# Editing a nanobody against a DUF6894 family protein

The binder covers a surface of a DUF6894 family protein from Chelativorans sp. where a helix lies beside strands and a loop, mixing hydrophobic and charged side chains. All structures and binding outcomes here come from prediction rather than experiment.

Target: MPFYRFHLKPDQKLPHCMDEEVLLPNTEAALKEATRTCGEMIRDIDGLPLGCEWRMEVADEEGPIFAITVGAKQMRWASR

Starting nanobody: EVQLVESGGGLVQAGGSLRLSCVASGIDSSRGMRAWYRQPPGNERDWVATILGSLTFYADSVKGRFTVSRDNAKNTLYLQMNSLEPEDTATYYCWDGKHDIWGQGTLVTVSS

Modelled complex:
Amino acid sequence: MPFYRFHLKPDQKLPHCMDEEVLLPNTEAALKEATRTCGEMIRDIDGLPLGCEWRMEVADEEGPIFAITVGAKQMRWASR
Amino acid sequence: EVQLVESGGGLVQAGGSLRLSCVASGIDSSRGMRAWYRQPPGNERDWVATILGSLTFYADSVKGRFTVSRDNAKNTLYLQMNSLEPEDTATYYCWDGKHDIWGQGTLVTVSS
């Protein structure tokens, strides 16, 4: 069963790079785990701050495979 | 409001084990980011471990020896510390990422 490395890059609340190696059967399983974790983070946030983003990068022994980036951008000022 | 209270610190001989607890009160149950930090005597506060959803992350110096976990029903964060070394001597703090708050700390002393 291959290792997948989950890497979170620093931002306002993550002063350090964080890595975890997880045994998962394949890349599809790694994507599901990454997606679930990002979803749990979003669920805990009481309104995503505009202009901020965070990123989870997943790699195997051959290097990075994919990343999930979560953020909110202001497109225009709303009247209400 | 939200409070974090650490417990479980104490004196232990090198090679021993301790389990720290951090009970959160006055908040909704959270699956967000929670972490342990430590401050050795006379030194800066260092990151130890973070739990985020189902993923756990560790500083290189504690990997394989420490395990962070949580019990959402009890609103409690744990740090299981095994194979303790004198270098692990520090005040250990828990941190809640959502509210950016800290506990008051619990002292761990590892003697040789």

Numbering runs sequentially along each chain, without an antibody scheme. Edited residues are the binder's, and the residues they touch are the target's. Each trial modifies the best design so far and is compared with it; edits are dropped unless said to be kept.

## CDR2 and neighbouring CDR1

In CDR2, Leu52 rests on the helix at Thr37 and Met41, Ser54 hydrogen-bonds to Glu33, and Phe57 covers Leu8, Met18, Asp19 and Glu20. What do Leu52→Arg, Ser54→Trp and Phe57→Leu do to binding?

Predicted binding is reduced, and no reliable pose emerges. Charging one hydrophobic contact while shrinking another may be responsible.

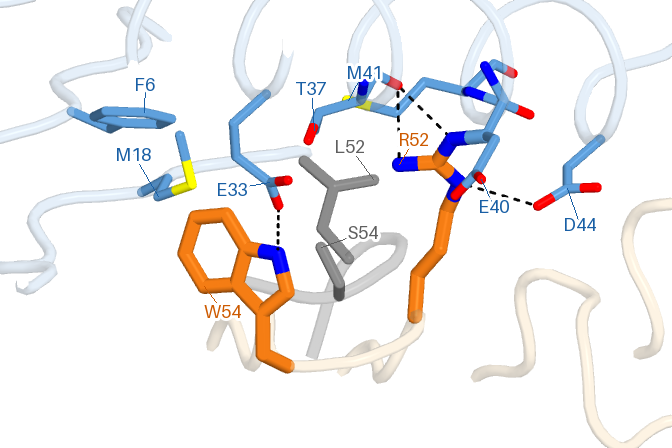
Ser54→Trp and Leu52→Arg near Glu33, Thr37 and Met41, with old side chains gray, new ones orange and target residues blue. In every panel, a dashed line is a polar contact in that particular model; the description keeps to bonds found in a majority of the models.

Ser30 in CDR1 has no steady partner, while Leu55 in CDR2 touches Phe6, Glu33 and Thr37. Do Ser30→Lys and Leu55→His improve or spoil binding?

They tend to spoil it in the prediction, leaving the placement uncertain. Polar histidine may suit that patch less than leucine.

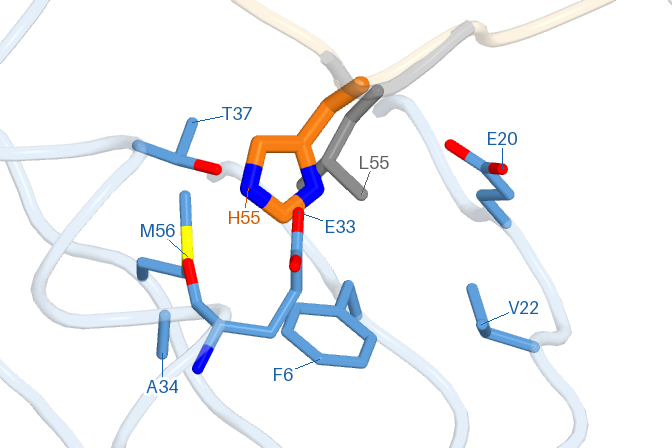
Leu55→His, laid onto the earlier pose, near Phe6, Glu33 and Thr37.

Do Ser30→Ala, Leu52→Glu and Ser54→His, altering the free serine and the contacts with Thr37, Met41 and Glu33, make the binder less sticky?

Yes, it is predicted to be less sticky, with no dependable pose. Burying glutamate against an already acidic helix is one plausible cost.

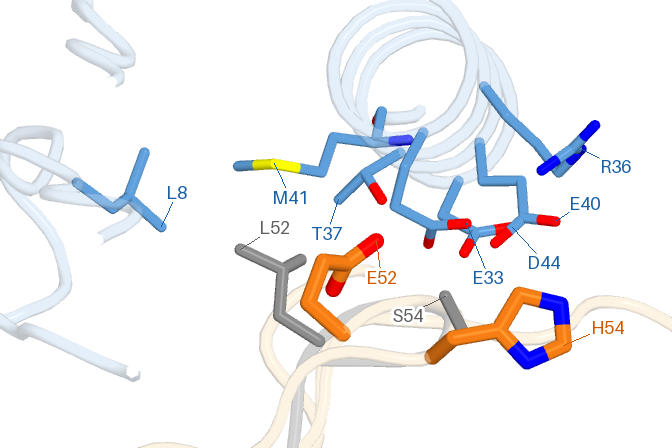
Leu52→Glu and Ser54→His beside Glu33, Thr37 and Met41.

Gly32 in CDR1 only grazes Asp44. What follows from Gly32→Glu alone?

Computed binding falls, and the pose is unresolved. A side chain may crowd this spot or restrict the backbone, perhaps with added repulsion from Asp44.

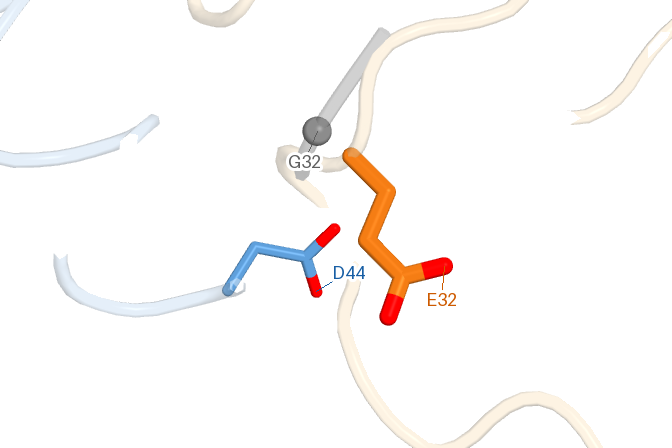
Gly32→Glu, laid onto the earlier pose, beside Asp44.

Leu52 lies on the helix and Phe57 on the strands. Do Leu52→Pro and Phe57→Pro help or hurt?

They are expected to hurt, and no clear pose is found. Prolines offer less packing surface and could distort CDR2.

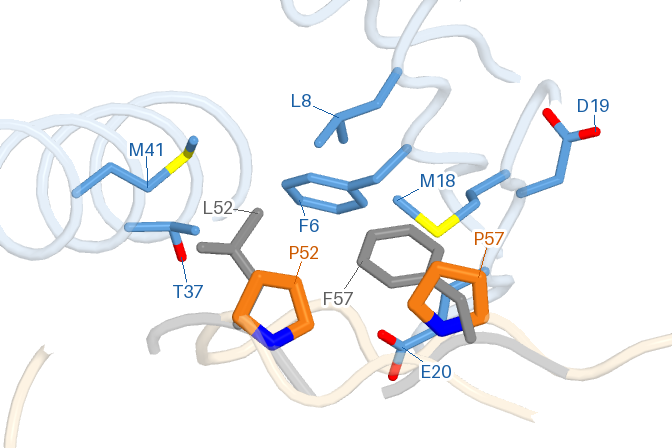
Phe57→Pro and Leu52→Pro, laid onto the earlier pose, near Met18, Thr37 and Met41.

Leu52 meets Thr37 and Met41, while Thr56 in CDR2 brushes Glu20. Is stickiness lost with Leu52→Trp and Thr56→Tyr?

Yes, the model predicts a loss and cannot place the binder firmly. Either ring might be too bulky.

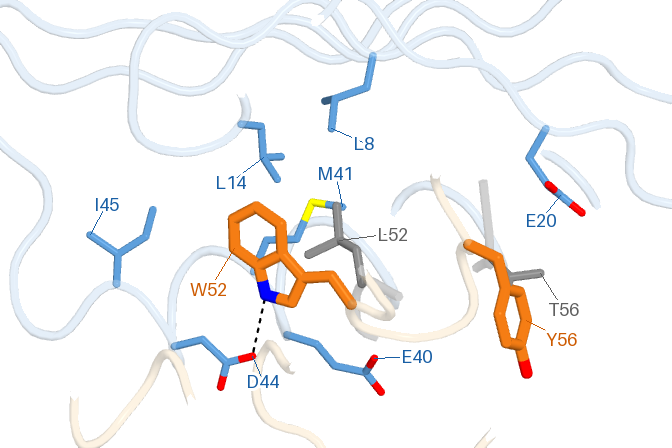
Leu52→Trp and Thr56→Tyr near Met41 and Glu20.

## Around the target's Met18 and Asp44

Gly32 skirts Asp44, and Thr50 in CDR2 leans on Met18. What is the consequence of Gly32→Asp with Thr50→Gly?

Predicted binding weakens, without a trustworthy pose. Position 32 again gains an acid, while position 50 loses the side chain that met Met18; either could matter.

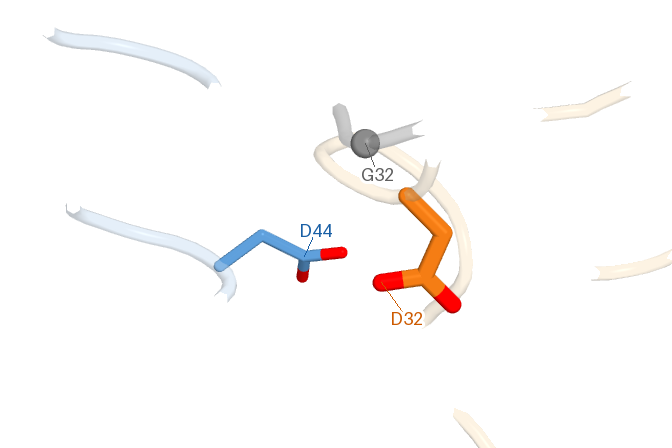
Gly32→Asp, laid onto the earlier pose, beside Asp44.

Ser54 bonds to Glu33, and Phe57 spans Leu8 and Met18 through Glu20. Do Ser54→Glu and Phe57→Val improve or spoil binding?

They are predicted to spoil it, and the pose is doubtful. Glutamate may repel Glu33, and valine probably covers too little.

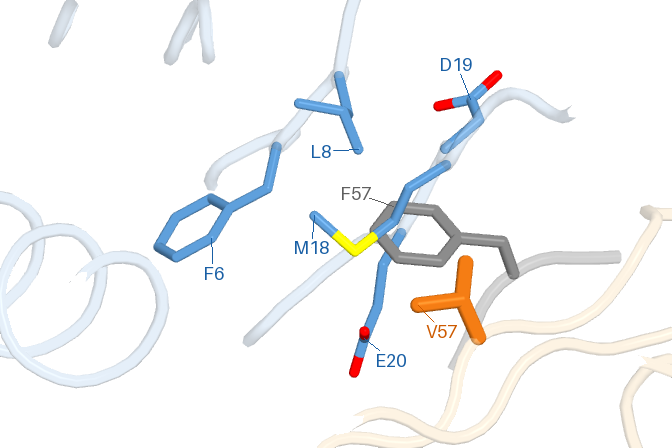
Phe57→Val near Leu8, Met18 and Glu20.

Does Phe57→Asn alone, replacing the ring on that same patch, make the binder less sticky?

Yes, modelled binding drops, with no settled pose. This isolates position 57 and suggests that its hydrophobic ring helps anchor the binder.

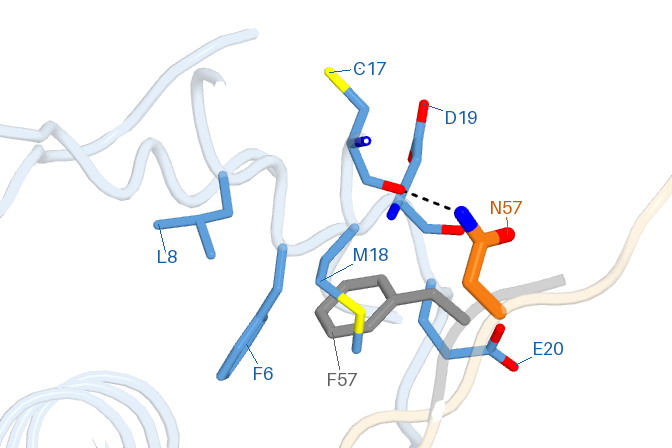
Phe57→Asn near Phe6, Leu8 and Met18.

Gly32 grazes Asp44, Gly53 in CDR2 grazes Glu40, and Phe57 covers the strands. What comes of Gly32→Asp, Gly53→Ala and Phe57→Tyr?

Binding is computed to decline, and placement is again uncertain. Tyrosine preserves the ring, but cannot be judged separately from the glycine edits.

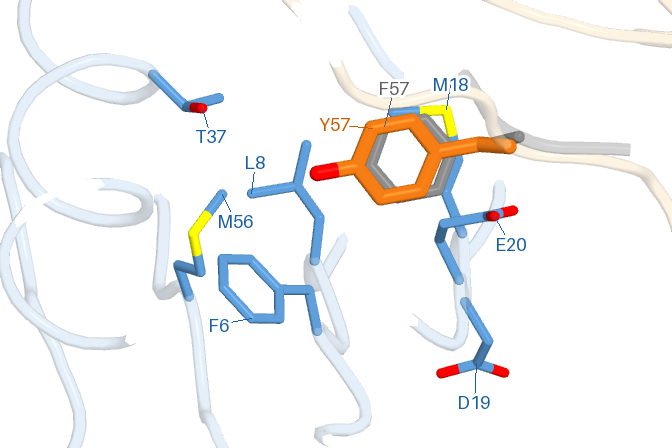
Phe57→Tyr near Leu8, Met18 and Thr37.

## The three loops along the helix

Asp28 and Ser29 in CDR1 lack steady contacts, while Gly97 in CDR3 makes a backbone hydrogen bond to Lys13. Do Asp28→Ile, Ser29→Asn and Gly97→Gln improve or spoil binding?

They improve predicted binding, and all three are kept. Asn29 hydrogen-bonds to Glu40 and Asp44, and the binder's Met33 gains contact with Met41. Ile28 stays free, and Gln97 only brushes Lys13, Met41 and Asp44. Asparagine's amide suits the helix acids, making it a likely but unproven contributor.

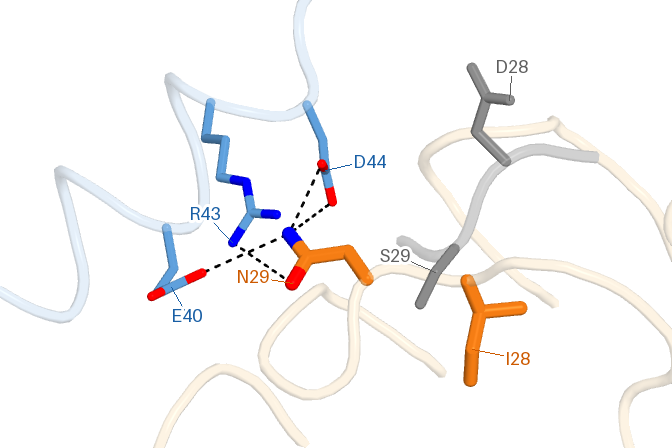
Ser29→Asn and Asp28→Ile near Glu40, Arg43 and Asp44.

Met33 in CDR1 now touches Leu14 and Met41, Leu52 touches Thr37 and Met41, and Ser54 hardly reaches Glu33. Do Met33→Leu, Leu52→Ile and Ser54→Arg cost stickiness?

No, the binder is predicted to be about equally sticky, and the edits are dropped. Ile52 preserves the packing, but Leu33 makes only light contact. Arg54 forms a salt bridge with Glu33 yet approaches the target's positive Arg36, and the binder's Lys63 bonds to Asp19's backbone. Gains and losses may cancel.

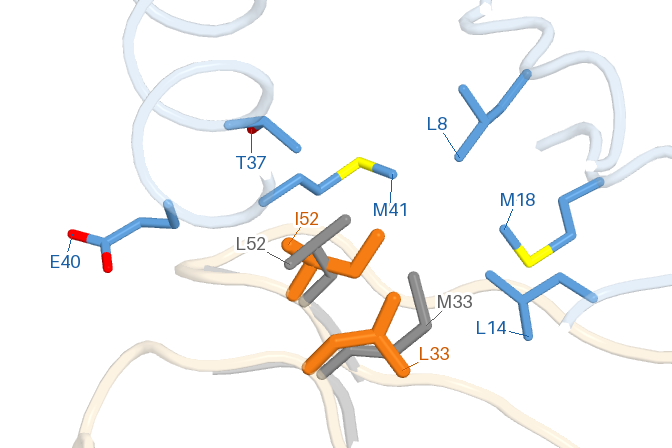
Leu52→Ile and Met33→Leu near Leu14, Thr37 and Met41.

Leu52 still sits on Thr37 and Met41, and Gln97 skims Lys13, Met41 and Asp44. What do Leu52→Ile and Gln97→Tyr do?

Predicted binding is enhanced, and both are kept. Tyr97 hydrogen-bonds to Asp11, packs against Asp11, Lys13 and Met41, and restores the backbone bond to Lys13. The binder's Trp95 and Lys98 also engage Lys13. Since Ile52 keeps the same partners, tyrosine's ring and hydroxyl are the likelier cause.

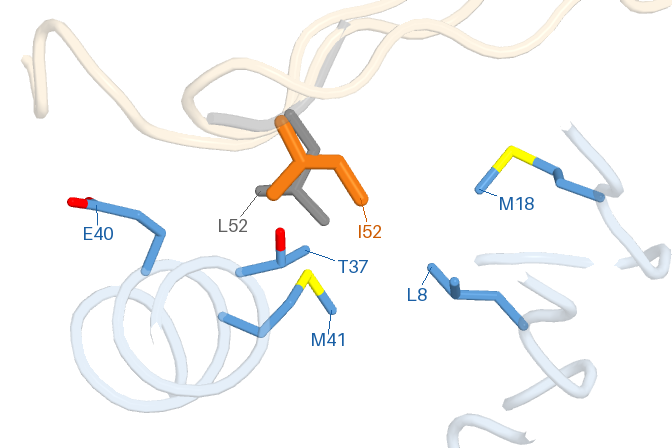
Leu52→Ile near Thr37 and Met41.

With Ile52 on the helix and Tyr97 against Asp11, Lys13 and Met41, do Ile52→Phe and Tyr97→Arg help or hurt?

They tend to hurt modelled binding. Phe52 additionally reaches the target's Leu8, Glu40 and Trp54, and Arg97 forms a salt bridge with Asp11. However, positions 97 and 98 lose their backbone bonds to Lys13, and Asn29 loses a bond to Arg43. Those losses may outweigh the added contacts.

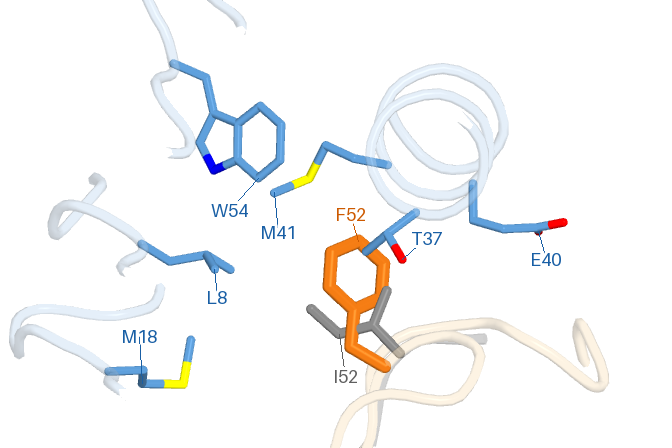
Ile52→Phe near Leu8, Thr37, Met41 and the target's Trp54.

## The strand at Glu20

Tyr58 in CDR2 just reaches Asp19 and Glu20. Does Tyr58→His make the binder less sticky?

No, it is predicted to become far stickier, and the edit is kept. His58 hydrogen-bonds to Glu20 through both side chain and backbone, and the binder's Lys63 bonds to Asp19's backbone. The smaller polar ring probably lets this segment settle against the strand.

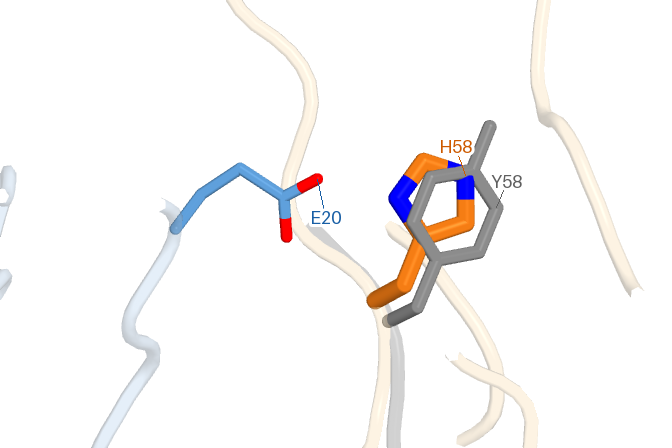
Tyr58→His beside Glu20.

Nearby, Thr56 still brushes Glu20. What does Thr56→Tyr do on its own?

Computed binding is reduced. Tyr56 makes similarly slight contact, while distant Lys98 loses its backbone bond to Lys13. The local contacts do not explain the result.

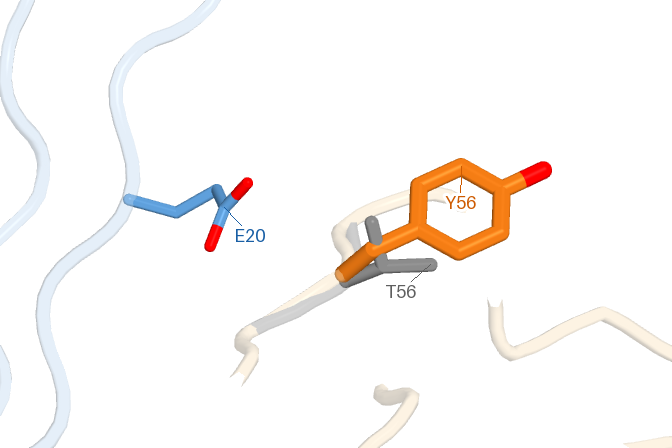
Thr56→Tyr beside Glu20.

## Between helix, strands and loop

The binder's Met33 touches Leu14 and Met41 and makes a backbone bond to Asp44; Thr50 leans on Met18, and Ser54 grazes Glu33. Do Met33→Val, Thr50→Glu and Ser54→Asn improve or spoil binding?

They are predicted to spoil it badly, leaving no credible pose. Valine may be too short, and glutamate may sit poorly against hydrophobic Met18.

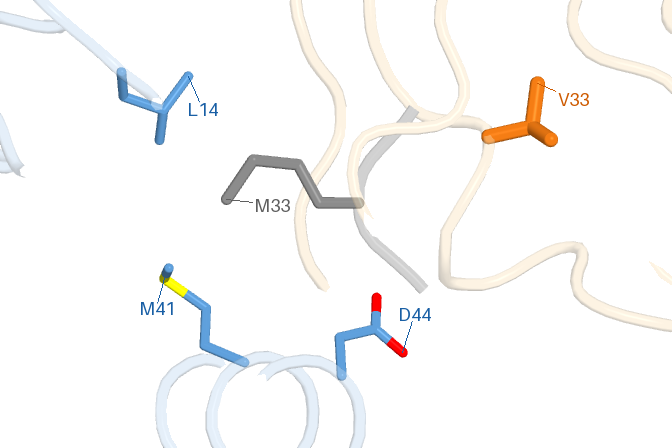
Met33→Val, laid onto the earlier pose, near Leu14, Met41 and Asp44.

Gly32 skirts Glu40 and Asp44, Thr50 meets Met18, and Leu55 meets Phe6 and Thr37. Is stickiness lost with Gly32→Lys, Thr50→Asn and Leu55→Val?

Yes, the predicted loss is large. Lys32 lies against Asp44 and Tyr97 gains Ile45, but Asn50 scarcely reaches Met18 and Val55 loses Phe6. The binder's Asn29 also loses its bonds to Glu40 and Asp44, and Arg31 its packing on Glu40. Thinner packing and a displaced CDR1 may both contribute.

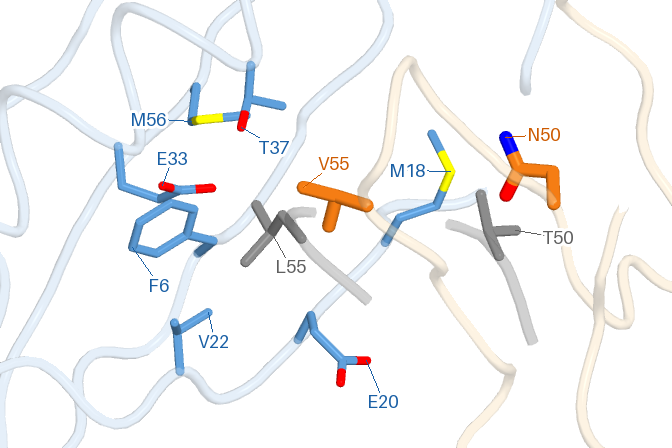
Leu55→Val and Thr50→Asn near Phe6, Met18 and Thr37.

Asn29 bonds to Glu40 and Asp44, Gly32 skirts both, and Tyr97 bonds to Asp11 and Lys13. What follows from Asn29→Trp, Gly32→Arg and Tyr97→Trp?

Predicted binding falls sharply. Arg32 forms a salt bridge with Asp44, Ser54 bonds to Glu33, and Trp97 packs broadly. Yet Trp29 finds no steady partner, and CDR3 loses its hydrogen bonds to Asp11 and Lys13. Added bulk and charge apparently cannot replace those bonds.

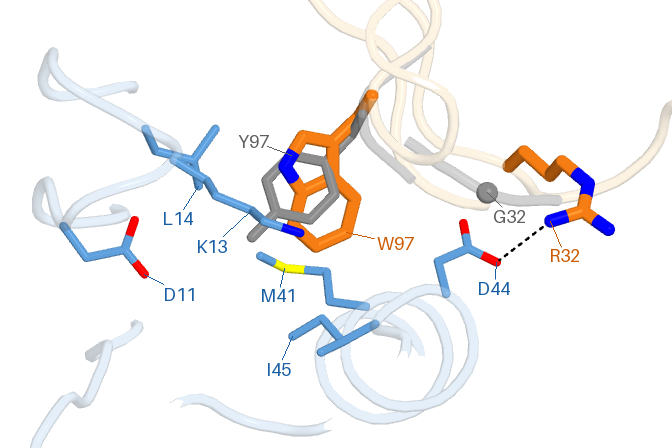
Tyr97→Trp and Gly32→Arg near Asp11, Lys13 and Asp44.

## What this target wants

The best design overall carries Asp28→Ile, Ser29→Asn, Leu52→Ile, Tyr58→His and Gly97→Tyr. It is predicted to bind far better than the start, with a confidently modelled interface.

Final nanobody: EVQLVESGGGLVQAGGSLRLSCVASGIINSRGMRAWYRQPPGNERDWVATIIGSLTFHADSVKGRFTVSRDNAKNTLYLQMNSLEPEDTATYYCWDYKHDIWGQGTLVTVSS

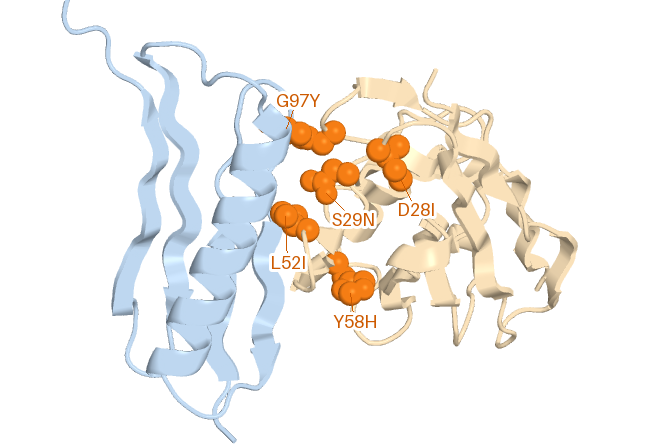
The final complex, with the target pale blue, the binder pale orange and changed side chains as orange spheres.

The predictions favor a hydrophobic centre: the binder's Phe57 over Phe6 and Met18, Leu55 on Phe6 and Thr37, leucine or isoleucine at 52 on Thr37 and Met41, and Met33 on Leu14 and Met41. The binder's Thr50 and framework Trp47 also cover Met18.

Around that centre, they favor partners for the target's acids: His58 for Glu20, Asn29 for Glu40 and Asp44, Arg31 for Glu40, and Tyr97 for Asp11, with the CDR3 backbone holding Lys13. His58 is the only gain isolated by a single edit.

They disfavor asparagine at 57, tyrosine at 56 and glutamate at 32. Every variant replacing Gly32 fared worse, whichever charge it carried, as did combinations putting charge or large rings at 52. A new salt bridge appears not to be worth losing established packing or hydrogen bonds.